# Editing an antibody against a bacteriocin immunity protein

This site on a bacteriocin immunity protein mixes aromatic and methionine side chains with amides and many acidic groups, spread over helices and loops. An antibody Fv must cover the nonpolar surface without leaving buried polar groups unpaired.

Target sequence: MVVQLSNTELKQIFNNLIAGELSREDADRWAYKMMQAFDNDSLEFIPSSDESKLWEGVQYLFGIDTMEEPGEYIHTIEEIEEEFNRKWNS

Starting Fv sequence: VH: QVQLQESGAELMKPGASVKLSCKTSGYVPPTTSIEWLKQRPGHGLEWVGEILLQRGKAKYNEKFKGRATFTADTSSNMAYMQLSSLTTEDSAIYYCARSDYGSVFGFRYWGQGTSVTVSS VL: DIVMTQSPSSLSVSAGEKVTLSCKSSQSLFYEKYDVNLLAWYQQKPGQAPKLLIYGASKRKSGVPDRFTGSGSGTDFTLTISSVQAEDLAVYYCQNSYKLPLTFGAGTKLELK

The two are predicted to dock like this:
């Protein structure tokens, strides 16, 4: 089964994460599924010209629920929003 | 494309220290770890430890405690392993490899290896 | 430490034969977060770095030929090569990728008759 990844989908994941409507764990699980689809040759980037940008977004979100210290995520929501605006919110 | 380039071969005397380098190219996600491996002929692969590249947090195999030190320079995408108090048993090929988030997707990219020879 | 035991230590086969390599771990490698067994297989040819074939016990890395199949769960894992080709001659390592320290089996050397 082909899984499609568009800029619209990636933006929605980031926006929901930043707004607190999607947990970091769920964002990580979404990214995990995208990486599995990539390895199965079943991930399609829409448009294909955005592949690098979209794939970097997946890689950023994979493990977004990682904690540097107990109870302390590697990135704050503010840091996530700043990176989203820099690389994917256009 | 992700590639890892390791430093060149080292000839060392017992008791000395050696510092090996590993440069990664391409996008470096926040969860990227550089894994360090030791391979002696007939002894297979041994995990020395890992360093979370962007944050500099290191975890070590207890077998190498106090002798191995990992550092990272995020501005140049370089990771380093210093191994001190060398003995002939440290003669091996040392690899760096890249993984993400606890190696869930395996060690996907490997350097070419650095040969370290310790002779008395 | 999780001990990884591979068998056989070496195997000599003819081109086109099916081979099965065994890997056993001293503890379960099941990781509930992703509902997956964190076991990896690597291929190492002489003079080269190891190369990832299989992760998550059964998932091929992109670009790995489909003649390589990983299977198993818990503590018992296998790597099957359905039709051995000359370029498959290598040492194969399994790896605990679940708990620190990460540990490897001693390897299985695959040779062509």
């Amino acid at each position: 089964m082909v899984v499609q990844l568009s800029n619209t989908e990636l933006k929605q994941i980031f926006n929901n994460l930043i707004a607190g409507e999607l947990s970091r764990e769920d964002a990580d699980r979404w990214a995990y599924k995208m990486m599995q689809a990539f390895d199965n040759d079943s991930l399609e980037f829409i448009p294909s010209s955005d592949e690098s940008k979209l794939w970097e977004g997946v890689q950023y979100l994979f493990g977004i629920d990682t904690m540097e210290e107990p109870g302390e995520y590697i990135h704050t929501i503010e840091e996530i929003e700043e990176e989203f605006n820099r690389k994917w919110n256009s | 494309q992700v590639q890892l380039q390791e430093s060149g071969a080292e000839l060392m005397k017992p008791g000395a220290s050696v510092k090996l380098s590993c440069k990664t190219s391409g996008y470096v996600p926040p969860t990227t770890s550089i894994e360090w491996l030791k391979q002696r002929p007939g002894h297979g692969l041994e995990w020395v430890g890992e360093i979370l590249l962007q944050r500099g947090k290191a975890k070590y195999n207890e077998k190498f405690k106090g002798r191995a030190t990992f550092t990272a320079d995020t501005s140049s995408n370089m990771a380093y392993m210093q191994l001190s108090s060398l003995t002939t048993e440290d003669s091996a090929i040392y690899y760096c490899a890249r993984s993400d988030y606890g190696s869930v997707f395996g060690f996907r990219y490997w350097g070419q290896g650095t040969s370290v020879t310790v002779s008395s | 430490d999780i001990v990884m035991t591979q068998s056989p230590s070496s195997l000599s086969v003819s081109a086109g034969e099916k081979v099965t390599l065994s890997c056993k771990s001293s503890q379960s490698l099941f990781y509930e977060k992703y509902d997956v067994n964190l076991l990896a297989w690597y291929q190492q040819k002489p003079g080269q770095a190891p190369k990832l074939l299989i992760y998550g016990a059964s998932k091929r890395k992109s670009g790995v030929p489909d003649r390589f199949t990983g299977s198993g769960s818990g503590t018992d894992f296998t790597l099957t090569i359905s039709s051995v080709q000359a370029e498959d001659l290598a040492v194969y390592y399994c790896q605990n990728s679940y708990k620190l320290p990460l540990t490897f089996g001693a390897g299985t050397k695959l040779e062509l008759k």

Numbering is sequential along each chain. All structures here are computed rather than measured, as is every gain, loss or neutral effect. Each variant is made from the working design, initially the starting Fv.

## Heavy-chain Asp100→Ile + light-chain Lys33→Asp

Asp100 in CDR-H3 only grazes target Met35 and Phe62. Lys33 in CDR-L1 forms salt bridges with target Asp28 and Asp65 and a backbone hydrogen bond with Arg29.

The pair is predicted to diminish binding and is dropped. Ile100 rests against target Phe62, Asp33 pairs with target Arg29, and heavy-chain Arg55 gains a salt bridge to target Glu79. Placing a carboxylate beside the target aspartates plausibly outweighs these gains, although neither edit is isolated.

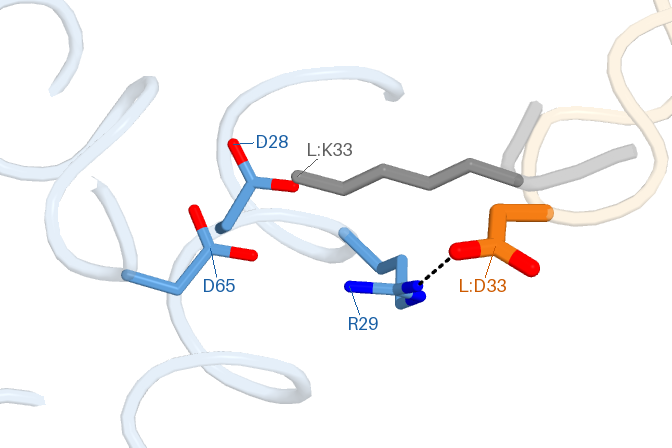
Light-chain Lys33→Asp, with the old side chain gray, the new one orange, and target Asp28, Arg29 and Asp65 blue. These views use one predicted model apiece and draw its polar contacts as dashes; only those that persist from model to model count as bonds in the text.

## Light-chain Glu32→Ser

Glu32 in CDR-L1 has no persistent contact with the target.

The variant scores about level with the working design, which stays unchanged. Ser32 also finds no partner, which may explain the indifference, although heavy-chain Tyr101 loses contact with target Phe62.

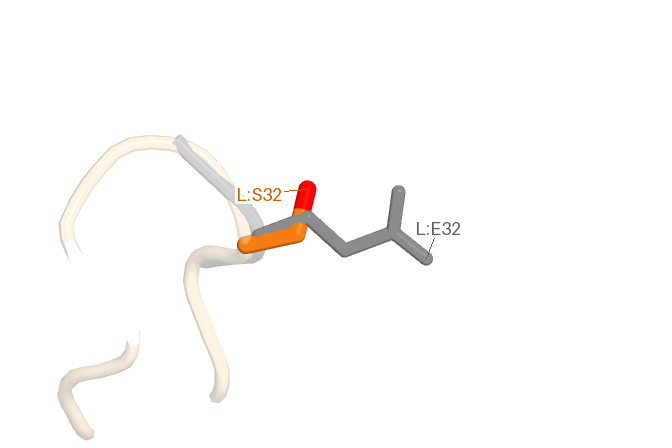
Light-chain Glu32→Ser, with no target residue near enough to draw.

## Heavy-chain Tyr27→Asn + light-chain Arg60→Lys

Tyr27 in CDR-H1 lies against target Glu56 and Gln59, while Arg60 in CDR-L2 brushes target Asp39.

This variant scores below the working design and is set aside. Asn27 still meets target Glu56 and hydrogen-bonds to Gln59, while Lys60 has no lasting contact. Heavy-chain Tyr101 shifts from target Gly63 to Met35 and Gln59. These changes do not clearly explain the decline.

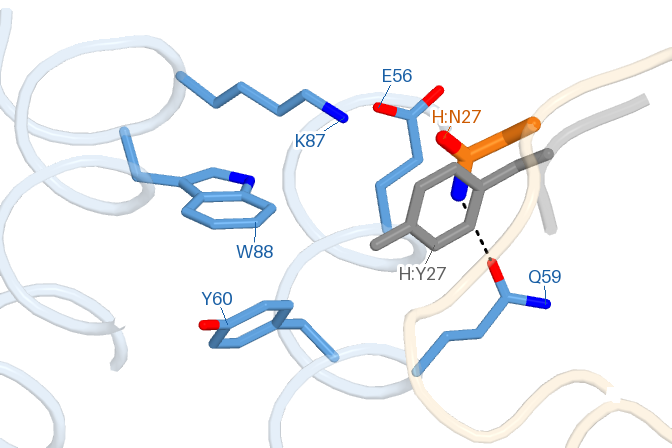
Heavy-chain Tyr27→Asn near target Glu56, Gln59 and Tyr60.

## Heavy-chain Pro30→Thr + light-chain Tyr34→Asn

Pro30 in CDR-H1 sits against target Tyr60 and His75. Tyr34 in CDR-L1 covers target Asp28, Arg29 and Tyr32 and hydrogen-bonds to Asp28.

The combination is predicted to be severely damaging and is discarded. The complex cannot be modelled reliably, so the new contacts are unknown. Losing proline's rigidity, tyrosine's broad ring or both could be responsible.

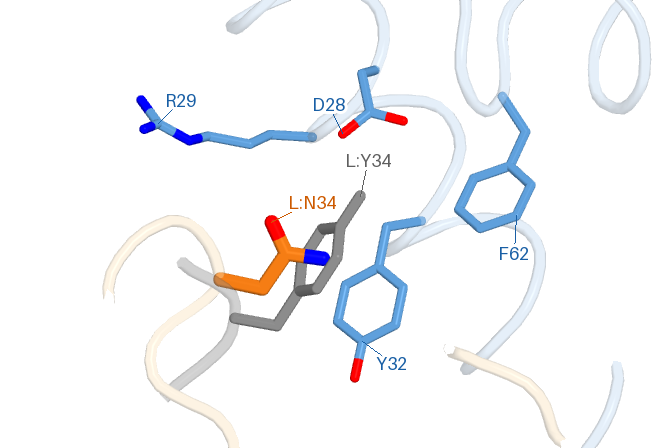
Light-chain Tyr34→Asn with target Asp28, Arg29, Tyr32 and Phe62.

## Heavy-chain Thr31→Ile + light-chain Lys33→Asp

Thr31 in CDR-H1 touches target Gly63, and light-chain Lys33 bridges target Asp28 and Asp65.

The variant scores far below the working design and is not kept. No dependable binding geometry emerges. Both variants carrying Asp33 fare poorly, consistent with charge repulsion, and the larger isoleucine may additionally crowd the target loop.

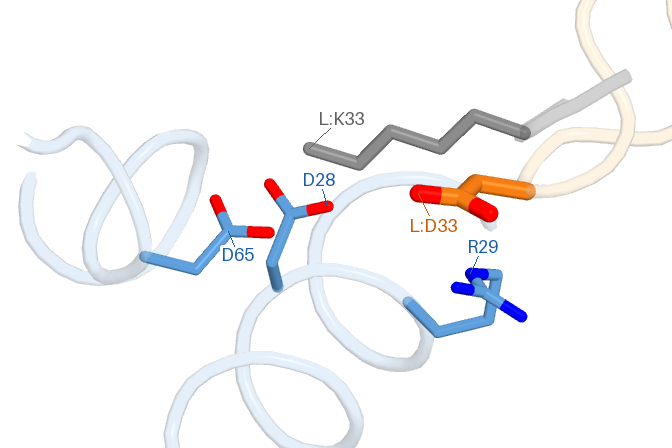
Light-chain Lys33→Asp with target Asp28, Arg29 and Asp65.

## Heavy-chain Tyr27→Ile + light-chain Tyr34→Arg

Heavy-chain Tyr27 contacts target Glu56 and Gln59, while light-chain Tyr34 spans target Asp28, Arg29 and Tyr32.

Replacing both is computed to be strongly unfavorable, so the tyrosines stay. The antibody's placement is too uncertain to assign contacts. Arginine might pair with target Asp28, but it would also approach Arg29 and probably substitutes poorly for an aromatic ring.

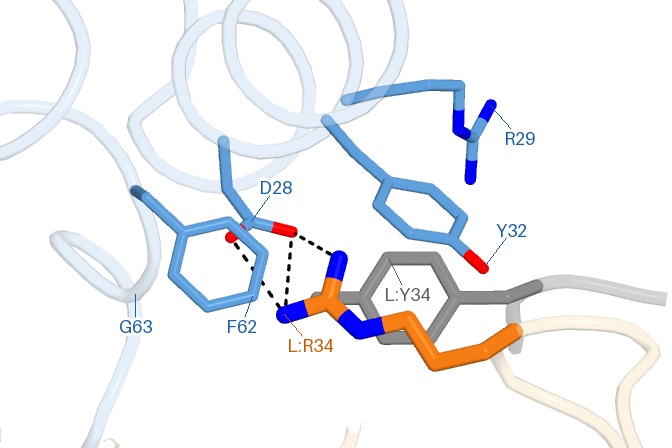
Light-chain Tyr34→Arg with target Asp28, Arg29, Tyr32 and Phe62.

## Heavy-chain Asp100→Tyr + Phe105→Ile

In CDR-H3, Asp100 lies at the fringe of target Met35 and Phe62, while Phe105 presses against target Tyr32, Met35, Gln36 and Phe62.

The pair is predicted to boost binding and enters the working design. Tyr100 packs against target Phe62, and Ile105 keeps the phenylalanine's partners except Gln36. Exchanging a carboxylate for a ring beside this nonpolar patch probably helps, but the credit cannot be divided between the edits.

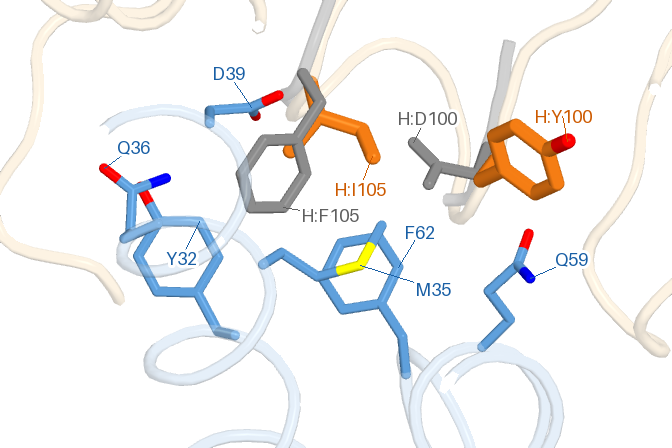
Heavy-chain Asp100→Tyr + Phe105→Ile with target Tyr32, Met35, Gln36 and Phe62.

## Heavy-chain Tyr27→Arg + Tyr101→Gly

Tyr27 rests on target Glu56 and Gln59, and Tyr101 in CDR-H3 covers target Phe62 and Gly63.

These edits are predicted to diminish binding sharply and are dropped. Arg27 retains contact with target Glu56 and hydrogen-bonds to Gln59, whereas Gly101 scarcely reaches the target loop. Lost packing and a more flexible CDR-H3 are likely costs, though the arginine may contribute.

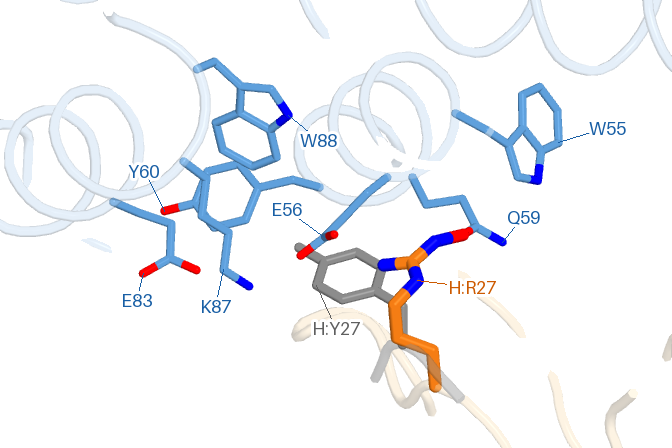
Heavy-chain Tyr27→Arg near target Glu56, Gln59, Glu83 and Lys87.

## Light-chain Glu32→Ser + Lys59→Thr

Glu32 has no stable target partner, and Lys59 in CDR-L2 leans on target Gln36.

The variant scores above the working design and replaces it. Ser32 remains unengaged, while Thr59 hydrogen-bonds to target Gln36. Because Glu32→Ser alone is neutral in the starting Fv, threonine is the likelier source of the gain, its short hydroxyl-bearing side chain suiting an uncharged amide.

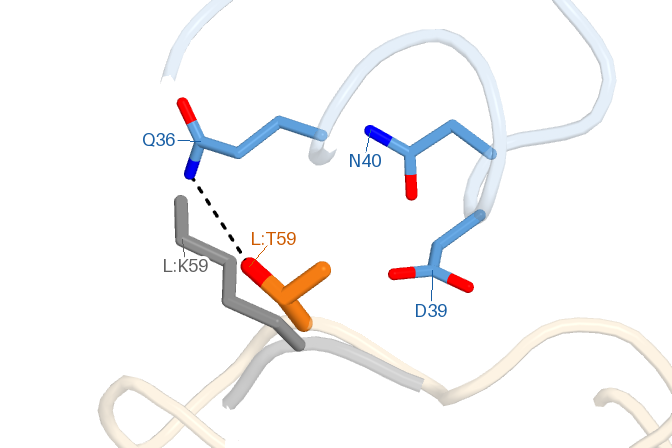
Light-chain Lys59→Thr with target Gln36, Asp39 and Asn40.

## Heavy-chain Tyr27→Asn + Ile105→Arg

Tyr27 meets target Glu56 and Gln59, while Ile105 sits among target Tyr32, Met35 and Phe62.

The result is computed to be unfavorable, and neither edit is retained. Asn27 again hydrogen-bonds to target Gln59. Arg105 keeps the isoleucine's partners and adds a salt bridge to target Asp39, but heavy-chain Val104 loses target Tyr32. Stripping water from a charge in this patch may cost more than the bridge returns, although the arginine is not tested alone.

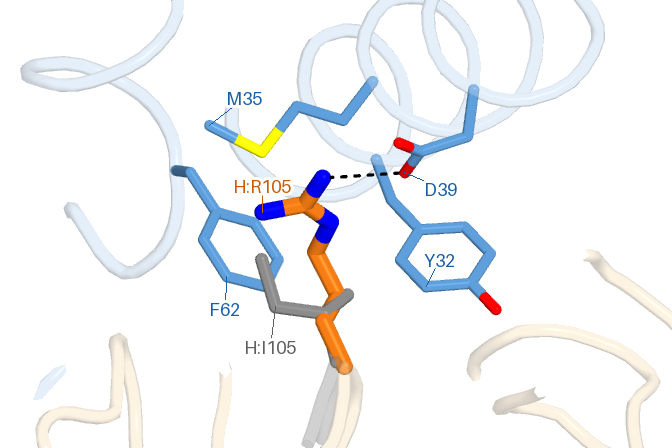
Heavy-chain Ile105→Arg with target Tyr32, Met35, Asp39 and Phe62.

## Heavy-chain Pro29→Ser + Tyr101→Met

Pro29 in CDR-H1 touches target Gln59. Tyr101 covers target Phe62 and Gly63 and, in this working design, hydrogen-bonds to Asp65.

The pair is predicted to be tolerated, with no clear gain, and is not adopted. Ser29 still touches target Gln59, and Met101 preserves the packing without the hydrogen bond. Heavy-chain Tyr100 gains a hydrogen bond to target Gln59. Set beside the glycine variant, this suggests that position 101 needs nonpolar bulk more than a ring.

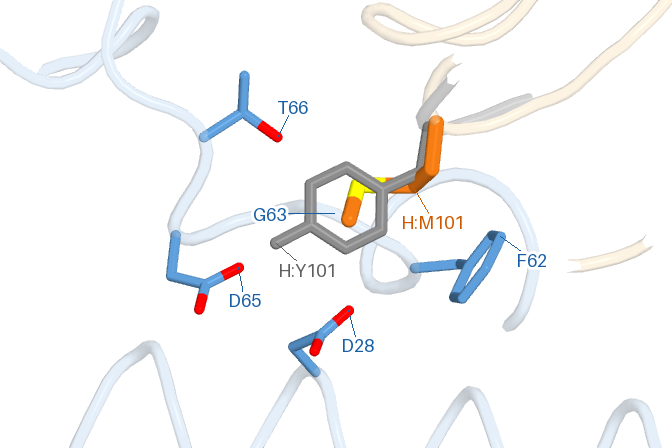
Heavy-chain Tyr101→Met with target Phe62, Gly63, Asp65 and Thr66.

## Heavy-chain Tyr27→Arg + light-chain Tyr55→Arg

Tyr27 lies along target Glu56 and Gln59. Tyr55, in the light-chain framework, both packs against and hydrogen-bonds to target Asp39.

This variant scores far below the working design and is rejected. Arg27 forms salt bridges with target Glu56 and Glu83, and Arg55 pairs with target Asp39 and hydrogen-bonds to Gln36. However, Arg27 sits near target Lys87, light-chain Lys33 approaches target Arg29, and heavy-chain Val104 loses target Tyr32. Repulsion and disturbed packing may outweigh the new ion pairs.

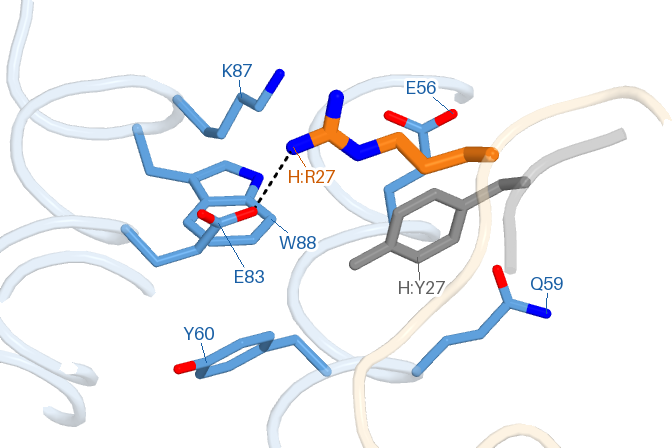
Heavy-chain Tyr27→Arg among target Glu56, Gln59, Glu83 and Lys87.

## Light-chain Tyr34→Thr + Tyr55→Ala

Tyr34 engages target Asp28, Arg29 and Tyr32, and Tyr55 engages target Asp39.

Shortening both is predicted to be highly damaging, and the working design stands. Neither replacement holds a contact. Heavy-chain Thr31 loses target Phe62 and Gly63, and heavy-chain Val104 loses target Tyr32, while CDR-H2 gains contacts with target Glu69, Ile74 and Glu79. The tyrosines may therefore help seat the whole Fv.

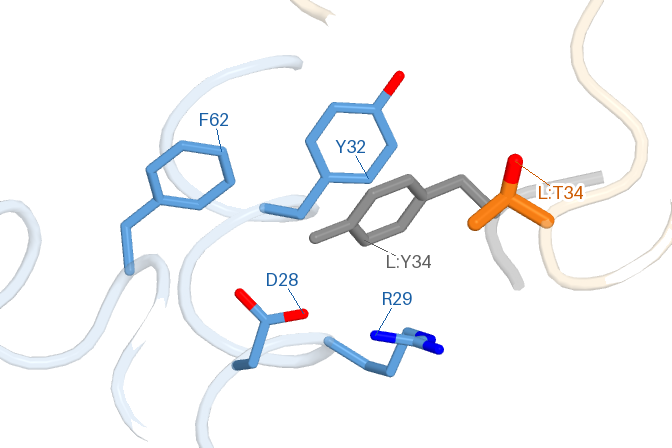
Light-chain Tyr34→Thr with target Asp28, Arg29, Tyr32 and Phe62.

## Light-chain Lys61→Phe

Lys61 in CDR-L2 makes only glancing contact with target Asp39.

The edit is predicted to be advantageous and joins the working design. Phe61 lies against target Asp39, although light-chain Ser62 loses its backbone hydrogen bond to that residue. The ring plausibly covers surface that the flexible lysine, despite its complementary charge, leaves open.

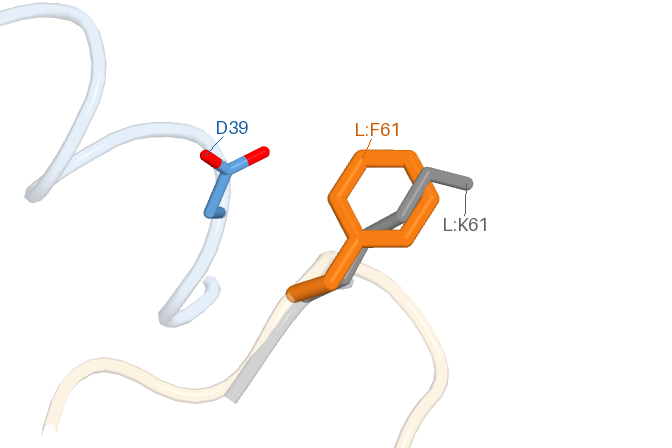
Light-chain Lys61→Phe beside target Asp39.

## Heavy-chain Tyr27→Ser

Tyr27 still rests against target Glu56 and Gln59.

Predicted binding is essentially unchanged, and the working design keeps tyrosine. Ser27 makes no sustained contact, while heavy-chain Tyr101 gains one with target Asp28. The ring at 27 thus appears dispensable, so earlier losses involving this position probably arise from the accompanying edits or the particular replacements.

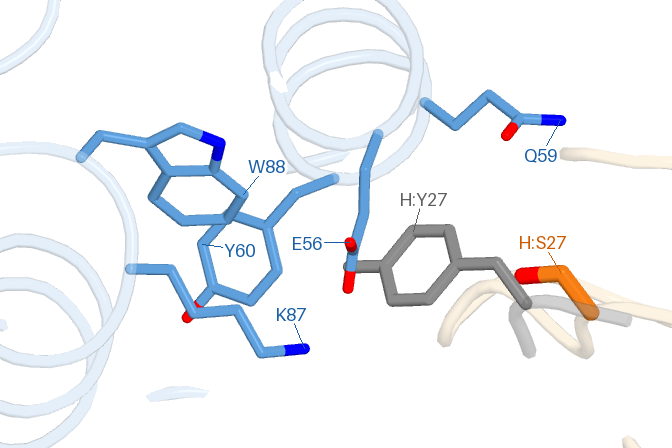
Heavy-chain Tyr27→Ser near target Glu56, Gln59 and Tyr60.

## The resulting design

The best design carries heavy-chain Asp100→Tyr + Phe105→Ile and light-chain Glu32→Ser + Lys59→Thr + Lys61→Phe. It scores far above the starting Fv, and its interface is confidently predicted.

Final sequence: VH: QVQLQESGAELMKPGASVKLSCKTSGYVPPTTSIEWLKQRPGHGLEWVGEILLQRGKAKYNEKFKGRATFTADTSSNMAYMQLSSLTTEDSAIYYCARSYYGSVIGFRYWGQGTSVTVSS VL: DIVMTQSPSSLSVSAGEKVTLSCKSSQSLFYSKYDVNLLAWYQQKPGQAPKLLIYGASTRFSGVPDRFTGSGSGTDFTLTISSVQAEDLAVYYCQNSYKLPLTFGAGTKLELK

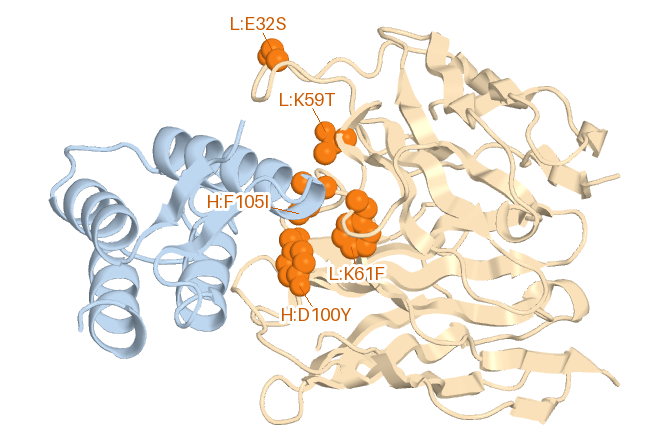
The final complex, with the target pale blue, the antibody pale orange and side chains that differ from the start as orange spheres.

## What the predictions favor

The predictions favor uncharged bulk in CDR-H3 over target Tyr32, Met35 and Phe62: heavy-chain Tyr100, Val104 and Ile105, with tyrosine or methionine at 101. Around this patch, they favor light-chain Lys33 between target Asp28 and Asp65, and light-chain Tyr34 and Tyr55, which combine packing with hydrogen bonds to aspartates. In CDR-L2, Thr59 appears to suit target Gln36, and Phe61 adds coverage of target Asp39.

Heavy-chain Pro30, Thr31, Arg55, Lys57 and Arg108 also hold modelled contacts, though their individual importance is untested. Heavy-chain 27 and 29 and light-chain 32 accept serine.

The variants argue against an acid at light-chain 33, replacing light-chain Tyr34 or Tyr55, glycine at heavy-chain 101, and arginine at heavy-chain 27 or 105, though all these warnings rest on paired edits. Despite the site's acidity, the predictions favor preserving close packing and existing charge pairs over adding salt bridges.